# A nanobody interface on a C40 family peptidase

The surface covered by this nanobody consists mostly of loops on its target, a C40 family peptidase from Actinomycetes, and offers a mix of aromatic, aliphatic and polar groups. All structures and binding outcomes described here are computer predictions, and none has been measured.

Target sequence: ARPAAAAPPPAAGAGAPTPQAAAAVRHALGQVGVPYRWGAESPGEAFDCSGLTHWAYGEAGVDIPRTAAAQAVGRPVGPGELLPGDLVVWEGHVAMVVDEGRMVEAGDPVGVHPIRTSNLGMAFLGFWRPTG

Starting nanobody: QVQLVESGGGLVQAGGSLRLSCAASGFTFSRYFMGWYRQAPGKEREFVAAITGGSGYTYYADSVKGRFTISRDNAKNTVYLQMNSLKPEDTAVYYCAVLPQGAGDLGTGGAYWGQGTQVTVSS

A model of the two together, with the target as the first chain:
Amino acid sequence: ARPAAAAPPPAAGAGAPTPQAAAAVRHALGQVGVPYRWGAESPGEAFDCSGLTHWAYGEAGVDIPRTAAAQAVGRPVGPGELLPGDLVVWEGHVAMVVDEGRMVEAGDPVGVHPIRTSNLGMAFLGFWRPTG
Amino acid sequence: QVQLVESGGGLVQAGGSLRLSCAASGFTFSRYFMGWYRQAPGKEREFVAAITGGSGYTYYADSVKGRFTISRDNAKNTVYLQMNSLKPEDTAVYYCAVLPQGAGDLGTGGAYWGQGTQVTVSS
């Protein structure tokens, strides 16, 4: 007999608080490997940190501010409440939660890394849910 | 713990060249932007050059563009500054920095610094 099929992996954005947040996660994950350029918001070519999140939410029909600290919008959330699409915001950097332990961010290149609140000496501004 | 150790400074005649090195440890070197900054006596520290992590894209201050080249060797955790056509105005202490993620404006908030290496350009 053939071995039992493994369960399929959860779809990107599964468990997001809204369809828009789920879509933003899928858009951001589609850009893994794209290099960093300051000021950039060019899918497939280059992003800066807040350009990635701004673009990803924009493709999902949600308008968030363009700069990193300004993306501390919507509902503030605690570290035990994180859902896909939540933003991890610093004074000069931003990342998007993709699941319970990981976030996507535009470093060089765009990559998926463990959720953190540290960024050398840069001030952390909290976790934020743009879709409420 | 982040450690950055600069070397390669010294005295050089105008028109000459120097190559600075910065050995880095205590962080995932390839993920972070690295930069060179300098401080002349009586002046504020100013940006010289920066290089991104994975793609190695470079940025330069206008005053050094065409004369200085920043590079990195991720296998050796080292960033370099090749300084050509040196001028007396380049005289300064040169500092290596590791920049936080998202410091795309090349500002220094939250950066970690080396101790610096002196470059003196005589006329």
């Amino acid at each position: 007999a053939r071995p039992a099929a493994a369960a399929p992996p959860p779809a990107a954005g599964a468990g997001a608080p809204t369809p828009q947040a789920a879509a933003a996660v899928r858009h951001a994950l589609g850009q893994v490997g794209v290099p960093y350029r300051w000021g950039a918001e060019s899918p497939g070519e280059a992003f800066d940190c807040s350009g990635l999140t701004h673009w990803a939410y924009g493709e999902a029909g949600v308008d968030i501010p363009r700069t990193a600290a300004a993306q501390a919008v919507g509902r503030p959330v605690g570290p035990g409440e994180l859902l896909p699409g939540d933003l991890v915001v610093w004074e000069g950097h931003v990342a998007m939660v993709v699941d319970e332990g990981r976030m996507v961010e535009a470093g060089d290149p765009v990559g998926v890394h463990p959720i953190r609140t540290s960024n050398l000496g840069m001030a952390f501004l909290g976790f934020w849910r743009p879709t409420g | 713990q982040v450690q950055l150790v600069e070397s390669g400074g010294g005295l050089v005649q105008a028109g000459g060249s120097l190559r600075l090195s910065c050995a880095a440890s205590g962080f995932t070197f390839s993920r972070y932007f690295m930069g060179w900054y300098r401080q002349a006596p009586g002046k504020e520290r100013e940006f010289v050059a920066a290089i991104t992590g994975g793609s190695g894209y470079t940025y330069y201050a206008d005053s050094v563009k065409g004369r200085f080249t920043i590079s990195r060797d991720n296998a050796k955790n080292t960033v370099y500054l090749q300084m050509n056509s040196l001028k007396p105005e380049d005289t300064a202490v040169y500092y290596c920095a590791v920049l936080p993620q998202g410091a795309g404006d090349l500002g220094t908030g939250g950066a970690y610094w080396g101790q610096g290496t002196q470059v003196t350009v005589s006329s």

Residues are numbered sequentially along each chain, without an antibody numbering scheme. In the starting model, CDR1 reaches target Y36, D108, H113 and L120, while CDR2 meets R37, W38 and D108. CDR3 extends from target W38 past H93 to the N119–M122 loop. Every edit is in the binder, and each variant is compared with its parent, the best design up to that point.

## The CDR3 loop

A first look at T108G suggests that it helps predicted binding. Neither the threonine nor the glycine holds a lasting contact with the target, so contacts do not explain the gain, though glycine may let CDR3 bend more comfortably. The edit is carried forward.

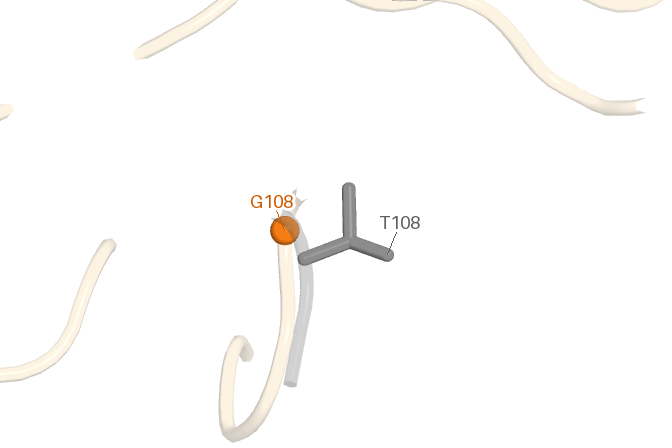
Binder edit T108G, with no target residue near enough to draw; close-ups show the old side chain in gray, the new one in orange and target residues in blue. Throughout, dashed lines are the polar contacts of just the one model drawn; the text counts only contacts that most of the models share.

Consider G104S with G107D, which together tend to improve modelled binding. Binder G104 uses its backbone to hydrogen-bond to target W38. The serine instead lies against target G92 and bonds to its backbone through both main chain and hydroxyl, a natural way to engage a residue with no side chain. Binder D107 has no stable partner. The serine is the more visible contributor, but the edits are not tested separately, and both join the parent.

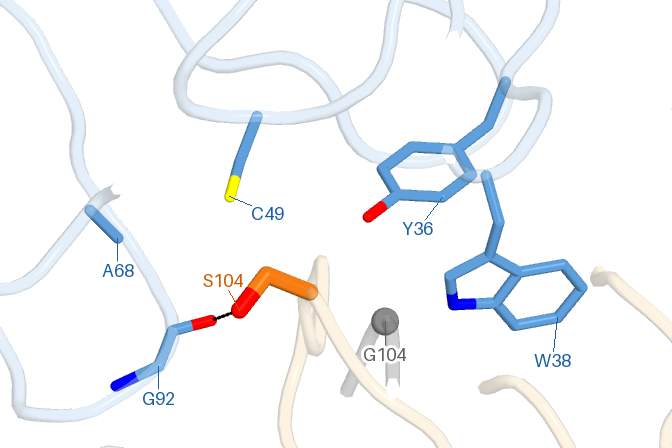
Binder edit G104S with target Y36, W38, C49, A68 and G92.

Given S104G and D105E, predicted binding drops sharply. The restored glycine gives up the hydrogen bonds to target G92 and only grazes Y36 and W38. Binder position 105 trades a marginal contact with W38 for one with G92. Losing the serine's bonds is a plausible cause, although the glutamate may share the blame. The parent stands.

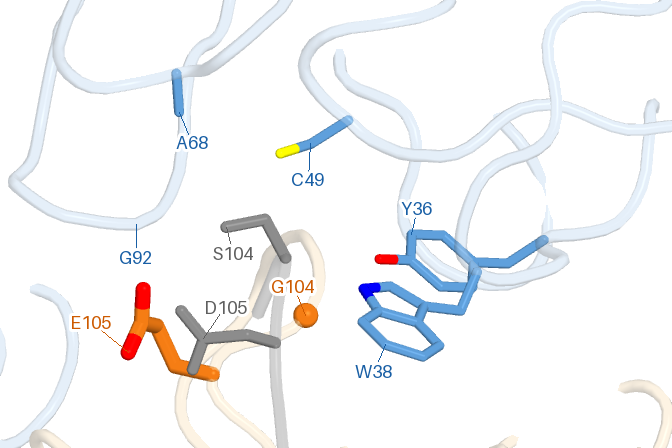
Binder edits S104G and D105E with target Y36, W38 and G92.

## The rim and centre of the interface

At first sight, R31N in CDR1 seems neutral for predicted binding. The arginine rests against target H113 but also brings its positive charge near target R116, whereas the asparagine makes no sustained contact. Lost packing and relieved repulsion may roughly cancel. R31 is retained.

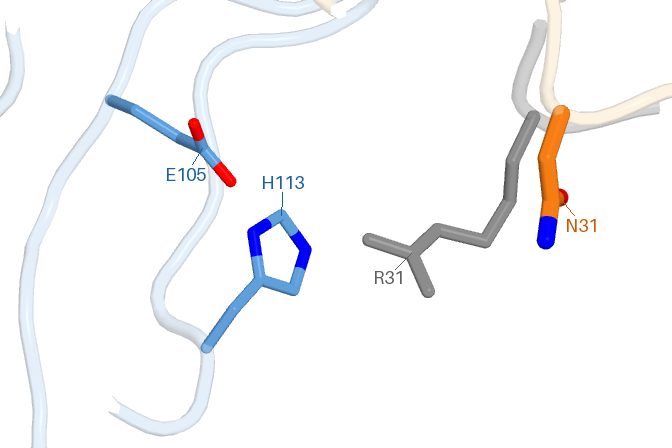
Binder edit R31N with target E105 and H113.

Take Y59F with P100L, a pair that greatly worsens predicted binding. In the parent, binder Y59 leans on target W38 and binder P100 nestles against N119, L120 and M122. The variant has no reliably placed complex, so its contacts cannot be read. Leucine may fit poorly where the compact proline sits, but neither edit is isolated, and both are discarded.

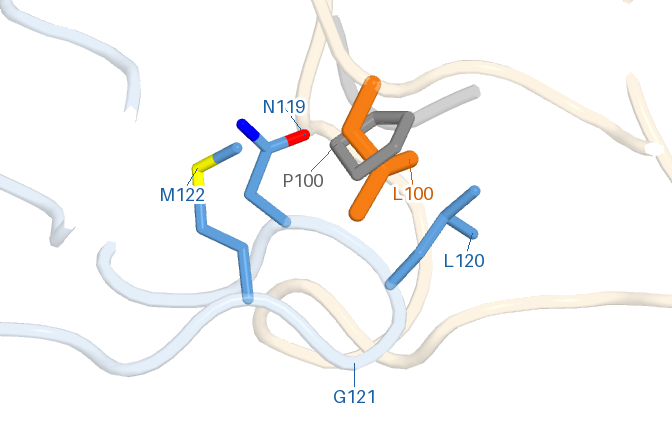
Binder edit P100L, with the variant laid onto the parent's pose beside target N119, L120, G121 and M122.

With L99F and A103S, computed binding falls steeply. Binder position 99 only skims target L120 with either side chain. The backbone of binder A103 hydrogen-bonds to target Y36 and W38, but serine keeps only the Y36 bond. Binder F33 and T52 also lose contact with W38, although S104 gains a backbone bond to it. The larger side chains may disturb the fit around the tryptophan, and the pair is not kept.

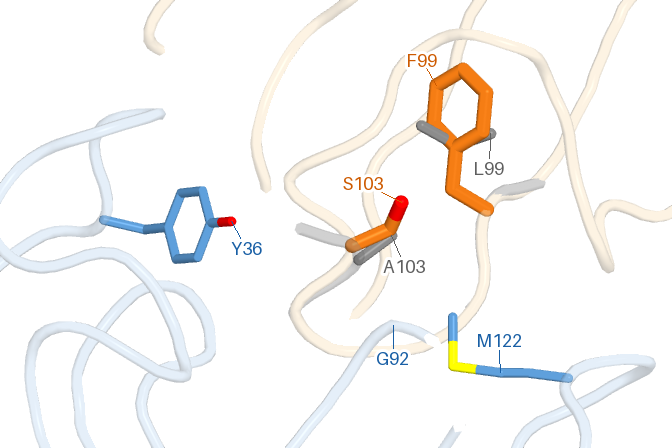
Binder edits A103S and L99F with target Y36, G92 and M122.

Y57K in CDR2 appears to hurt predicted binding badly. The tyrosine lies against target P35, a favourable pairing of rings, while the lysine merely brushes Y36. A flexible, charged chain probably cannot replace that broad surface. Contacts in CDR3 also rearrange, and the parent keeps Y57.

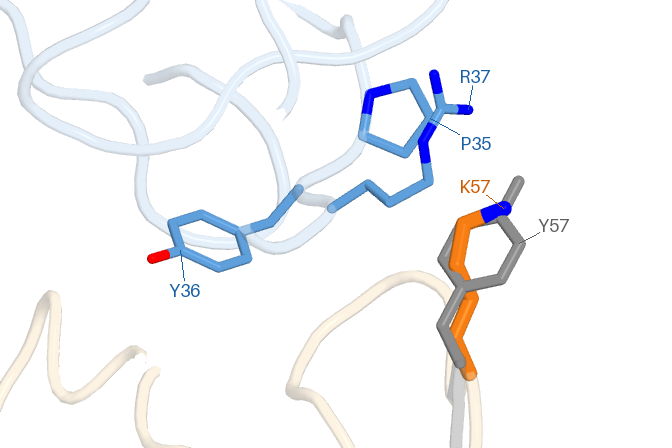
Binder edit Y57K with target P35, Y36 and R37.

## CDR3 between target Y36 and M122

Consider P100K with D105N, which tend to weaken modelled binding severely. The lysine forms a salt bridge with target E91 but abandons the proline's contacts with N119, L120 and M122. Binder N105 loses the aspartate's faint contact with W38. The whole pose shifts, and binder V98 leaves target L120. The new ion pair apparently cannot make up for the lost packing, and neither edit is adopted.

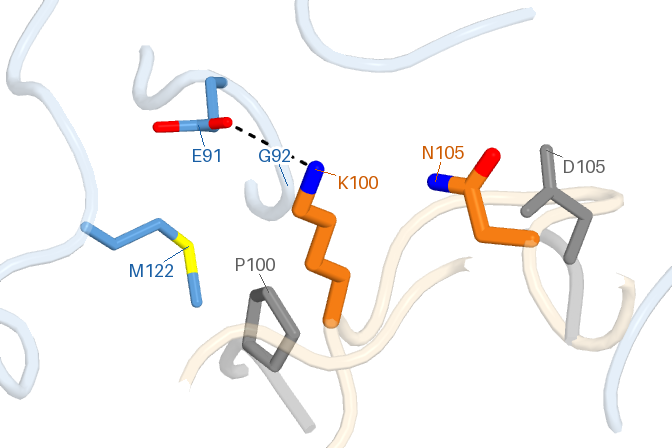
Binder edits P100K and D105N with target E91, G92 and M122, the old binder laid onto the new pose.

Given P100S alone, predicted binding drops steeply. Serine keeps the contact with target M122 but loses N119 and L120. The neighbouring binder Q101 loses its backbone bond to N119, and S104 loses its hydroxyl bond to G92. This variant isolates position 100 and suggests that proline both supplies nonpolar surface and holds the loop in shape, a reading that also fits the leucine and lysine variants. P100 stays.

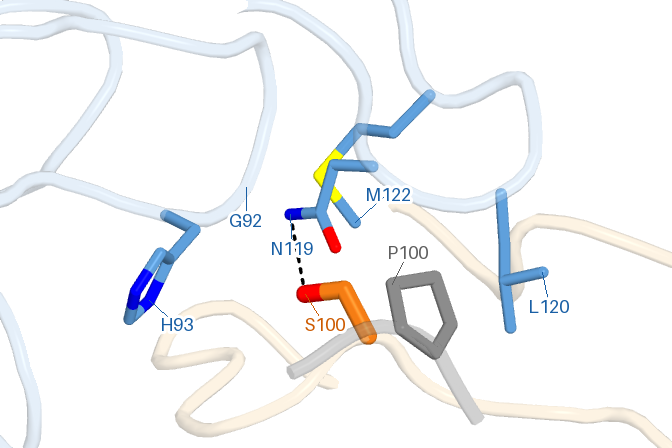
Binder edit P100S with target H93, N119, L120 and M122.

G102P seems to do great harm to predicted binding. The glycine backbone hydrogen-bonds to target Y36 and H93. Proline touches the same residues but bonds to neither. It lacks an amide hydrogen and restricts the backbone angles, either of which could matter this close to the target. The glycine is retained.

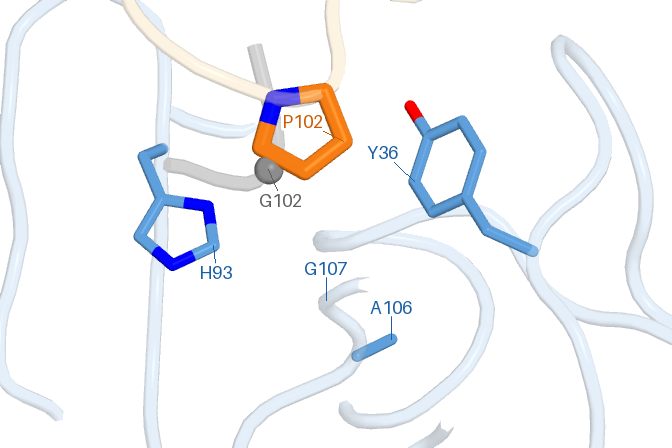
Binder edit G102P with target Y36, H93, A106 and G107.

Next come Y59K and G102D, which together tend to worsen computed binding. The lysine still touches target W38. The aspartate replaces the glycine's bonds to Y36 and H93 with bonds to the backbones of target A68 and G92, and it touches C49, but it sits near the like-charged D48. The pose shifts, and binder P100 leaves N119 and L120. Charge repulsion and displacement may outweigh the new bonds, although the lysine's share is unknown. The parent is unchanged.

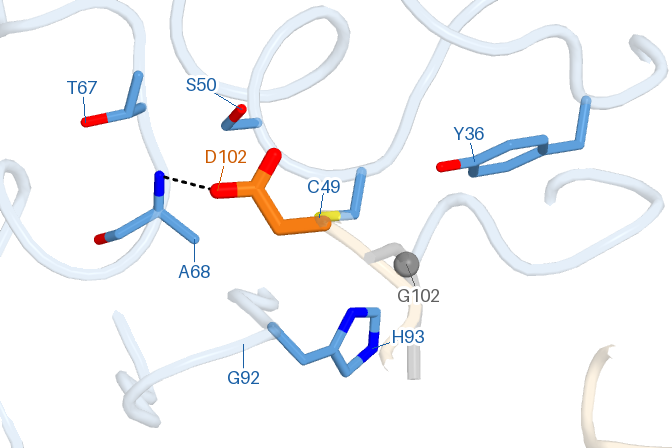
Binder edit G102D with target Y36, C49, A68, G92 and H93, the old binder laid onto the new pose.

## CDR2 along target P35–W38 and D108

With Y57I, predicted binding declines. Like lysine at this position, isoleucine loses target P35 and makes only glancing contact with Y36. The penalty is smaller than for lysine, which suggests that nonpolar character helps but does not substitute for the reach and flat face of the ring. Y57 again remains.

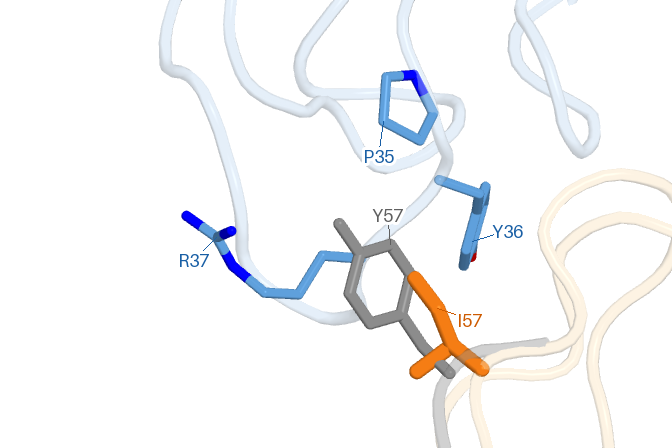
Binder edit Y57I with target P35, Y36 and R37.

The combination of T52V and G56L looks very damaging to predicted binding. Binder T52 touches target W38 and hydrogen-bonds to D108. Valine is similar in shape but has no hydroxyl, and it retains only a packing contact with D108. Position 56 scarcely reaches that aspartate as either glycine or leucine. Leaving the carboxylate short of a donor is a likely cost, though replacing the glycine could also strain the CDR2 turn. Both edits are dropped.

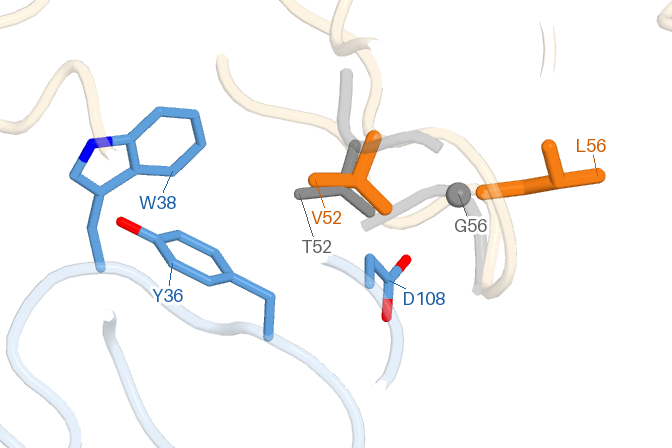
Binder edits T52V and G56L with target Y36, W38 and D108.

Consider Y59E, which tends to improve modelled binding. Glutamate lies against target W38 just as tyrosine does, so the contacts leave the gain unexplained. A negative charge may suit the neighbourhood of target R37, but no salt bridge appears. E59 becomes part of the parent.

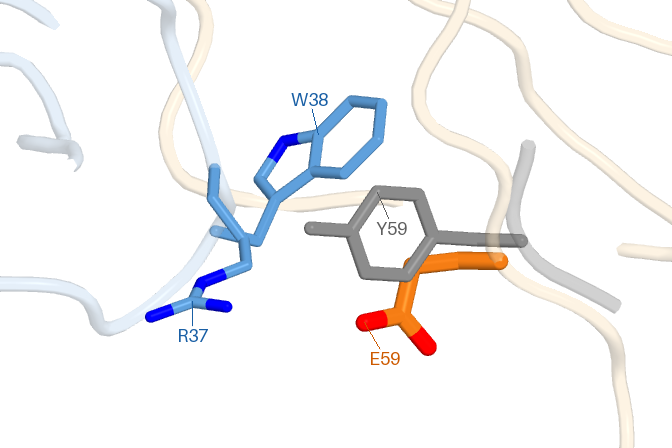
Binder edit Y59E with target R37 and W38.

## The three CDRs around target Y36 and W38

Given Y32V and F33P in CDR1, predicted binding falls sharply. Binder Y32 rests on target L120, and binder F33 spans target Y36, W38, G107 and D108. Their replacements keep only faint contacts with L120 and W38, respectively. Removing both rings probably hollows out the interface, although their separate contributions are unresolved. The parent keeps both aromatics.

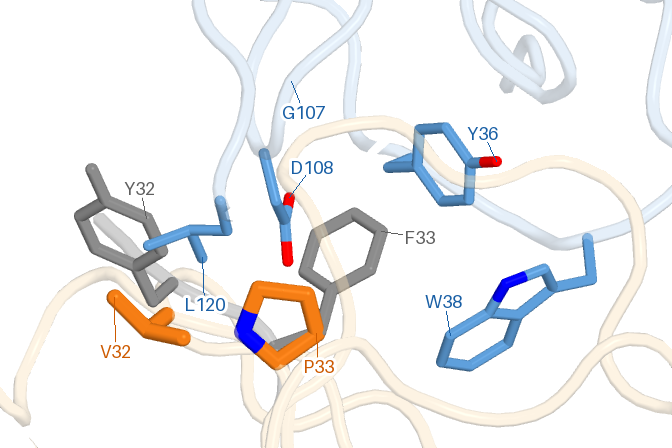
Binder edits F33P and Y32V with target Y36, W38, G107, D108 and L120.

L106G in CDR3 appears to hurt computed binding severely. Leucine covers part of target W38, whereas glycine has no persistent contact, and binder Q101 loses its backbone bond to H93. The aliphatic side chain probably shields the indole ring and steadies the loop. L106 is retained.

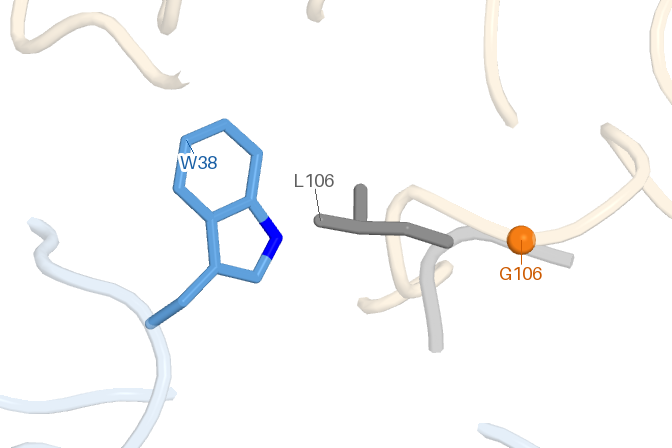
Binder edit L106G with target W38.

Take S55T with E59Y, which tend to worsen predicted binding. Threonine preserves the serine's hydrogen bonds to target D108 and adds some packing there. The restored tyrosine still touches target W38, but binder Y57 loses its own contact with that residue. Undoing the earlier Y59E gain could explain the decline, so the effect of threonine itself is uncertain. Neither edit is kept.

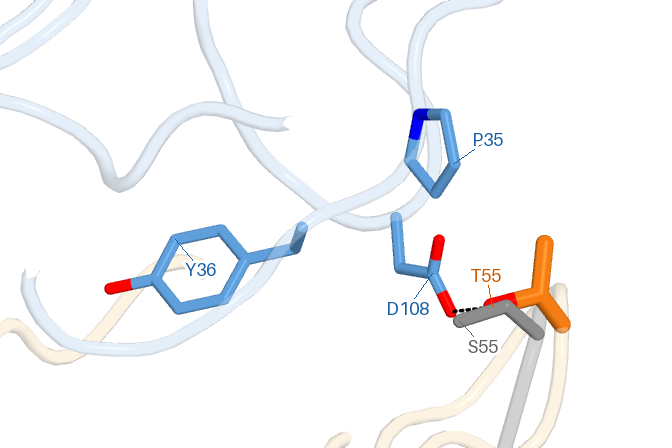
Binder edit S55T with target P35, Y36 and D108.

With G102V, modelled binding drops greatly. Valine keeps the backbone bond to target H93 and presses against H93, A106 and G107, but it loses the bond to Y36. The proline and aspartate at this position lose that bond too, suggesting that a side chain here prevents the backbone from seating as glycine does. The parent stands.

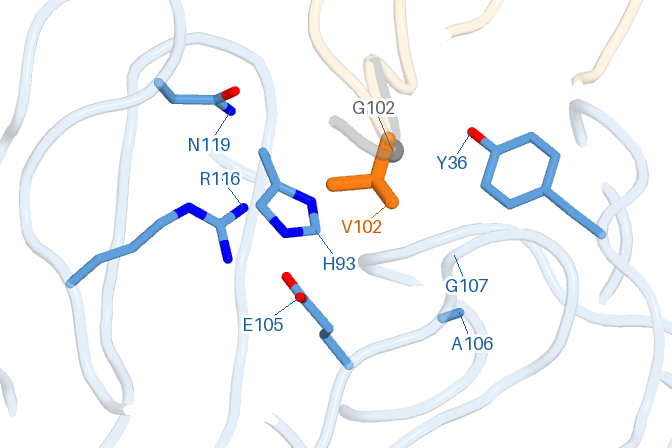
Binder edit G102V with target Y36, H93, A106 and G107.

## The whole interface

The best design overall carries Y59E, G104S, G107D and T108G. Its predicted binding is far better than that of the starting nanobody, and its interface is modelled with confidence.

Final nanobody: QVQLVESGGGLVQAGGSLRLSCAASGFTFSRYFMGWYRQAPGKEREFVAAITGGSGYTEYADSVKGRFTISRDNAKNTVYLQMNSLKPEDTAVYYCAVLPQGASDLDGGGAYWGQGTQVTVSS

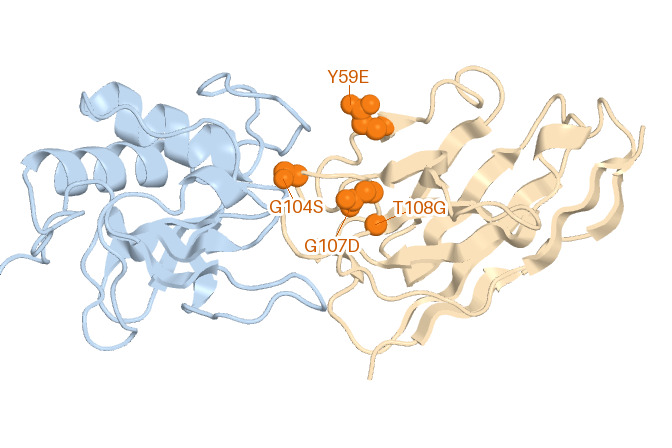
The final complex, with the target in pale blue, the binder in pale orange and side chains that differ from the start as orange spheres.

The predictions favor a binder that surrounds target Y36 and W38 with aromatic and nonpolar side chains: a ring at binder position 57, leucine at 106 and probably phenylalanine at 33. Glutamate is preferred to tyrosine at 59. Target D108 appears to call for small hydroxyl donors, supplied by binder T52 and S55. The target's N119–M122 loop is best met by proline at 100, with binder Y32, V98 and Y112 gathered around L120.

Within CDR3, the models favor glycine at 102 and alanine at 103, whose backbones bond to the target's Y36, W38 and H93 region. They also favor serine at 104 facing target G92, an edit gained together with D107, and glycine at 108. Binder position 31 tolerates asparagine. The changes to avoid are adding a side chain at 102, replacing P100, stripping cover from the target's aromatic patch and placing a negative charge near target D48. New contacts that come at the expense of the existing CDR3 fit are not predicted to pay off.